# Designing a minibinder against shikimate kinase

A leucine on a helix of shikimate kinase from Pseudomonadota sat in the middle of this binding site, with alanines beside it, a second helix nearby and a loop aspartate at the edge. The starting design, a 68-residue minibinder, laid two helices across this surface.

Target sequence: MAVQPPNRTIFLVGMMGAGKSTIGKALAALMGTKFVDLDRELEERCGVSIPHIFETEGEAGFRCRETRLLQEYAKASDMVVATGGGVVTREENREILKASPAVAVHLKVSPEECFRRTQGTDRPLLQCADPMEKICRLLQERGPLYEEVADISYETDGMKAARAAQELLNSIHQHQLVKEQE

Starting binder: SEEERKRAIRLIIILVFDEFLKLLRAVDEPRADRLQERFYELAMEGAPNEELIGVLNELRDVVIKVYQ

All structures and outcomes here came from computational prediction, with nothing measured in an experiment. Each variant was built on the best design so far and compared with it. Residues belong to the binder unless marked as the target's.

## Helix 1 and the loop aspartate

The first variant was R7Q+L15G. R7 had formed a salt bridge with target D78, while L15 lay against target N170 and H173. The pair was predicted to be severely damaging, and the binder could no longer be placed reliably. Losing the charge, losing the leucine's packing or putting glycine in a helix could each have contributed.

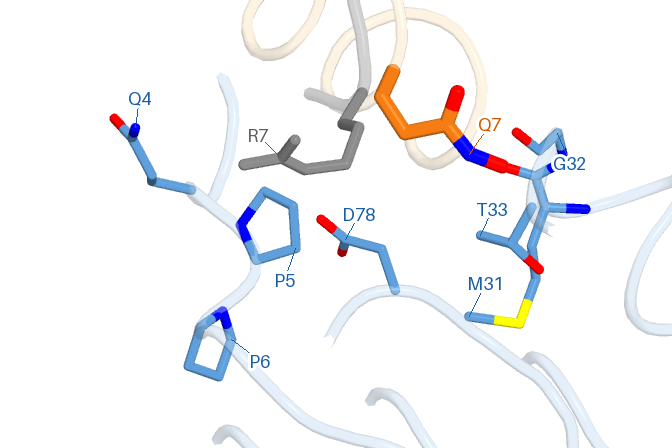
R7Q near target G32 and D78, with the old side chain gray, the new one orange and target residues blue. Here and below, any dashes link polar atoms that lie close in one sampled model; the text follows the consensus of the predictions, so the two can differ.

R7K alone replaced the arginine facing target D78 with lysine. This was predicted to be tolerated, with no real gain, so arginine stayed. Lysine kept both the packing and the salt bridge, suggesting that either long, positive side chain suited the aspartate.

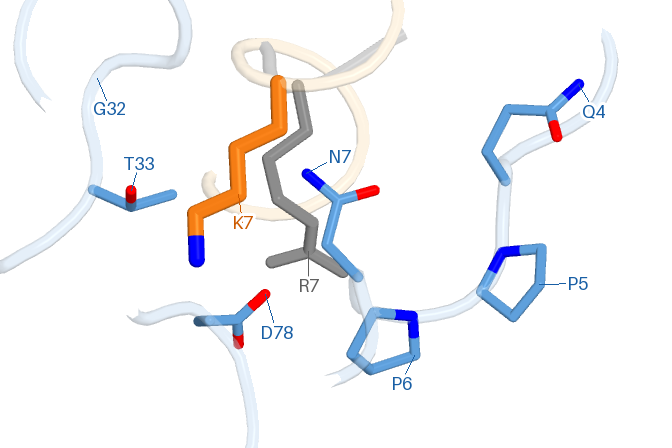
R7K beside target G32, T33 and D78.

## Contacts along both helices

Q36R changed a helix 2 glutamine that only grazed target A162, R163 and Q166. The prediction was neutral, and the substitution was not kept. The arginine found no lasting partner and the binder sat differently, so this said little about local preferences.

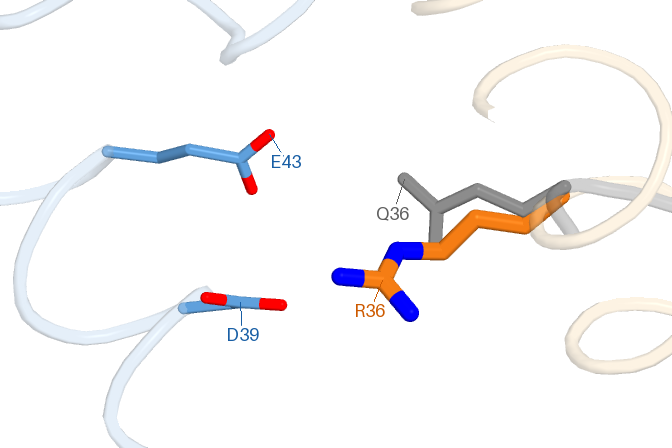
Q36R near target D39 and E43, with the old binder laid onto the new pose.

Next came A8R+I14V in helix 1. A8 had no consistent target contact, whereas I14 touched target L30 and L169 and made a backbone hydrogen bond to target Q166. Predicted to be strongly advantageous, the pair was carried forward. V14 retained the hydrogen bond and target L169 but lost target L30, R8 found no steady partner, and R10, L11 and A43 each shed some packing. These contacts did not explain the gain, and neither substitution could be credited alone.

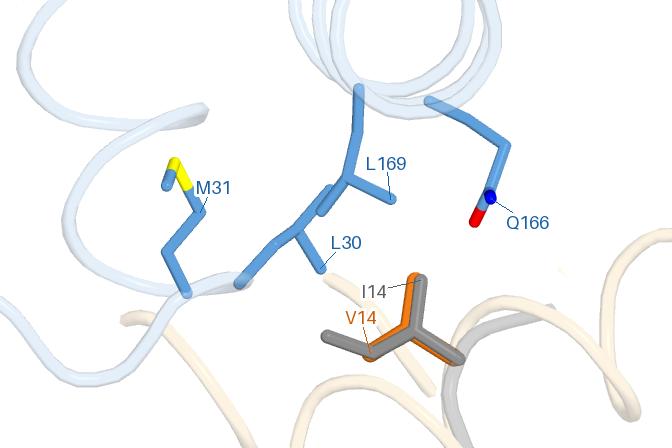
I14V among target L30, M31, Q166 and L169.

M44K put a charge where a helix 2 methionine had rested on target K25, A26 and A29. It was predicted to be damaging and was dropped. The binder adopted another pose, with K44 forming a salt bridge to target E41 and touching target E44. Lysine probably suited the original patch of alanines and another lysine less well than methionine did.

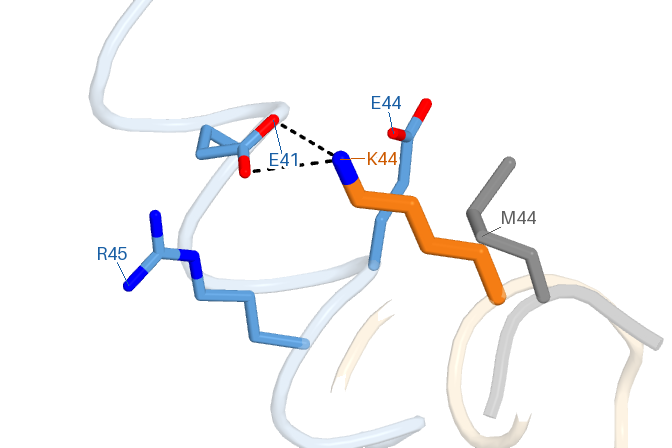
M44K near target E41, E44 and R45, with the old binder laid onto the new pose.

## The contact face of helix 1

L15N introduced a small polar amide in place of the leucine, which by then contacted target L169, N170 and H173. The computed effect was damaging, so leucine remained. Asparagine only brushed target N170 and H173. Target M31 exchanged its contact with R10 for one with L11, and V14 lost its hydrogen bond. Position 15 seemed to need more nonpolar bulk.

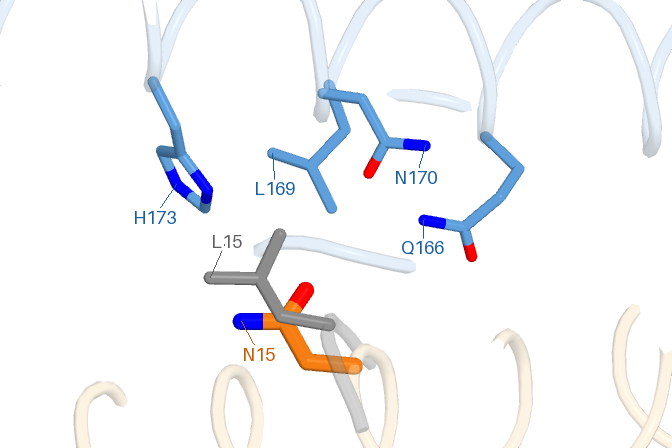
L15N facing target L169, N170 and H173.

In V14Q+E37W, the outgoing valine had touched target L169 and hydrogen-bonded through the backbone to target Q166, while E37 on helix 2 scarcely reached target A162. This variant was predicted to be highly damaging and was discarded. No dependable pose emerged. A polar glutamine among the target's leucines was one plausible cause, and the bulky tryptophan another.

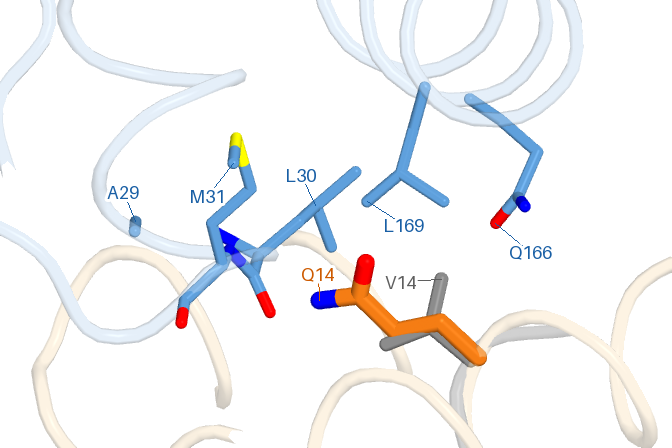
V14Q near target L30, Q166 and L169, with the variant laid onto the earlier design's pose.

R7F+F17L replaced the arginine that lay against target G32 and paired with target D78, along with a phenylalanine in marginal contact with target Q166. The combination came out as damaging in the prediction and was set aside. F7 leaned on target M31 instead, and L17 remained marginal. The missing salt bridge was the likelier cause, although it was not isolated.

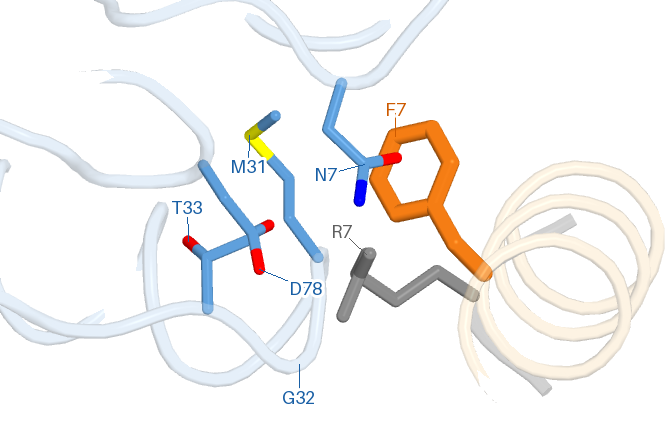
R7F near target M31, G32 and D78.

R10M+A43G altered both helices around target A29. R10 had hydrogen-bonded to the backbone of target A29 and L30 and touched target M31, while A43 sat against target A29. A severely damaging effect was predicted, and both originals stayed. The binder's placement became uncertain. Methionine cannot donate arginine's side-chain hydrogen bonds, and glycine tends to loosen helices, so either might have been responsible.

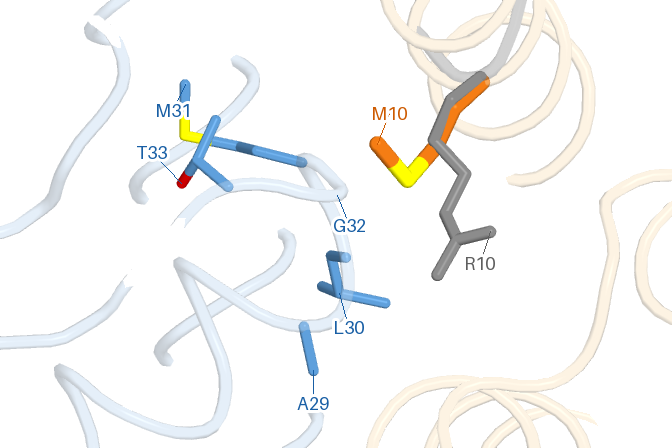
R10M near target A29, L30 and M31, with the variant laid onto the earlier design's pose.

E4T+L15F changed a glutamate that skimmed target P6 and the leucine lying on target L169, N170 and H173. This was predicted to be advantageous and became the best design so far. F15 kept those partners and also reached target V3, while T4 made no persistent contact. L11 gained target M31, and V14 gained target L30 but lost its hydrogen bond. The aromatic ring may have covered the target helix better, though a contribution from E4T could not be excluded.

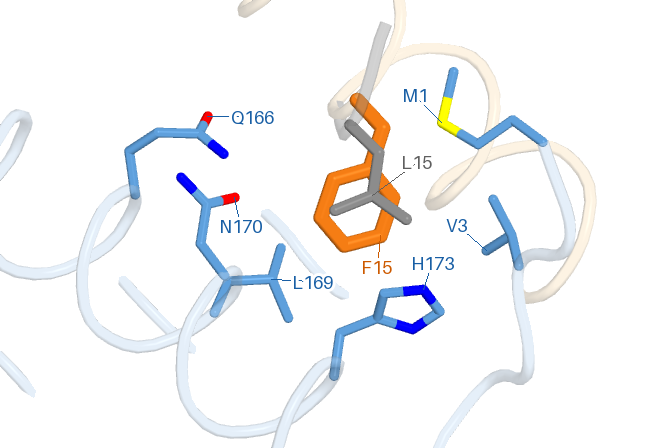
L15F among target V3, L169, N170 and H173.

## The central leucine patch and its flanks

Y40V shortened a helix 2 side chain that had contacted target A26 and A162. The substitution was predicted to be strongly advantageous and was adopted. Valine held both contacts and added target L30, while Q36 settled against target A162. The smaller residue probably let helix 2 fit more closely.

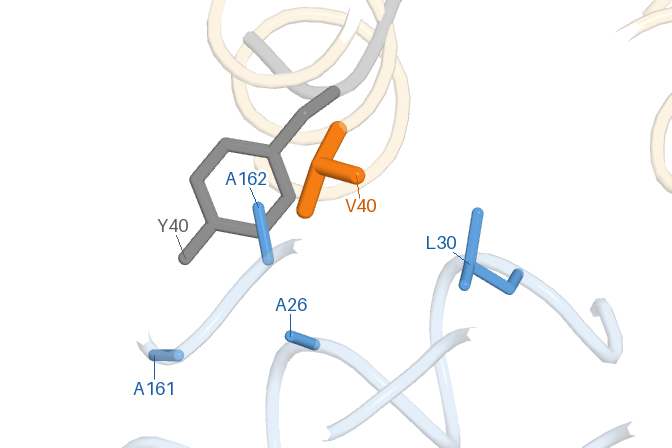
Y40V beside target A26, L30 and A162.

R7V+F39V placed valines where R7 had met target G32 and D78 and where F39 had touched target L30. Predicted to be very damaging, it went no further. V7 lacked the salt bridge and only brushed target P5, M31 and G32, and V39 had no stable contact. Both side chains were apparently too short, but their effects could not be separated.

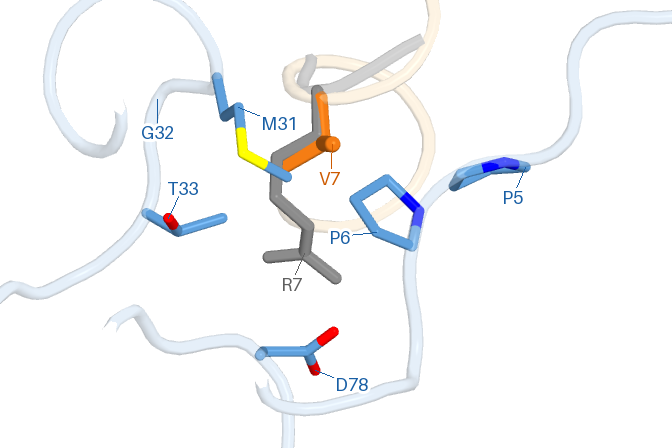
R7V near target P5, M31, G32 and D78.

R8Q+V40T changed an arginine with no steady partner and the valine resting on target A26, L30 and A162. The pair was predicted to be tolerated, leaving the best design so far unchanged. Q8 picked up target P5, while T40 kept target A26 and A162 but lost target L30. Threonine resembles valine in shape, so compactness may have mattered more than strict hydrophobicity, unless Q8 offset a loss.

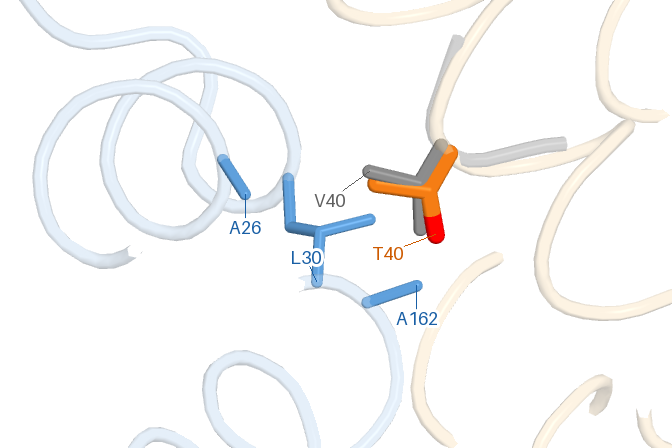
V40T beside target A26, L30 and A162.

R7I+D18H again replaced the arginine at target G32 and D78, together with an aspartate that touched target Q166 and hydrogen-bonded to target N170. The modelled result was heavily damaging, and neither substitution was retained. I7 still touched target D78 but could not form a salt bridge. H18 preserved the aspartate's contacts and added packing on target N170, and R10 and V14 gained packing too. The lost charge pair probably outweighed these additions, though histidine may have carried its own cost.

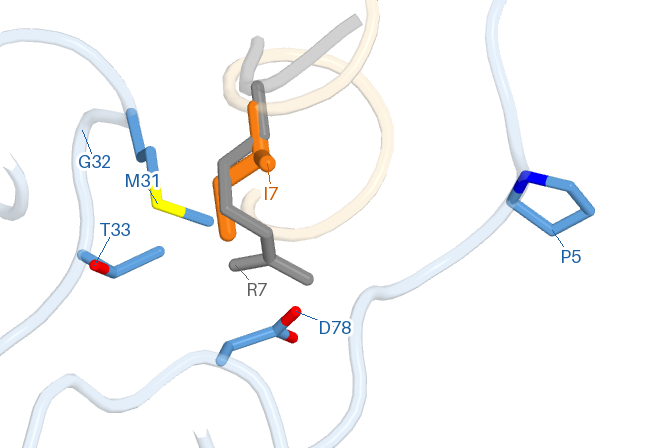
R7I near target G32, T33 and D78.

V14I+F15I put isoleucine in place of both V14, which touched target L30, and F15, which covered target L169, N170 and H173. It was predicted to be strongly damaging and was rejected. I14 added target L169, but I15 hardly reached target H173. Contacts also shifted at R7, R10, L11 and Q36. Losing the ring's coverage was a likely cause, although V14I also reversed part of an earlier advantageous pair.

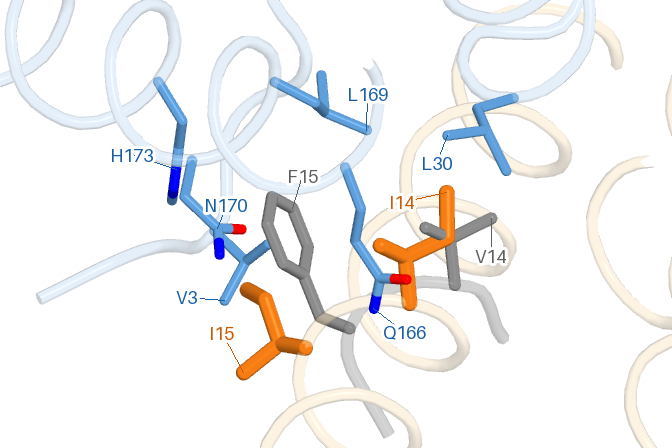
V14I+F15I among target L30, L169, N170 and H173.

## The interface as a whole

The best design overall carried E4T+A8R+I14V+L15F+Y40V. It was predicted to be far better than the start, with a confidently modelled interface.

Final binder: SEETRKRRIRLIIVFVFDEFLKLLRAVDEPRADRLQERFVELAMEGAPNEELIGVLNELRDVVIKVYQ

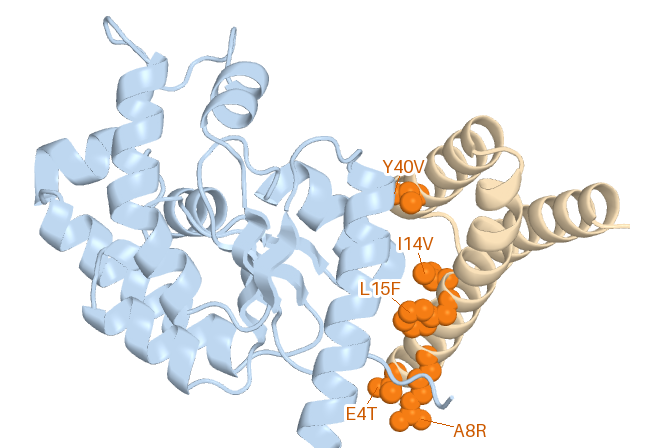
The final complex, with the target pale blue, the binder pale orange and side chains that differ from the start as orange spheres.

On helix 1, the predictions favored arginine or lysine at position 7 for target D78, and a large nonpolar residue at 15 against target L169, N170 and H173, with phenylalanine in the best design. That design also used valine at 14 on target L30, R10 at the backbone of target A29, L11 on target M31 and L169, and D18 at target N170, although these were never varied alone.

On helix 2, the predictions favored a compact, branched residue at 40 against target A26, L30 and A162, flanked by nonpolar F39, A43 and M44. They argued against tyrosine at 40, lysine at 44 and a small polar residue at 15. Every variant without a positive charge at 7 also fared worse, as did those with glycine at helical contacts, glutamine at 14 or isoleucine at 15, though that evidence came only from paired substitutions.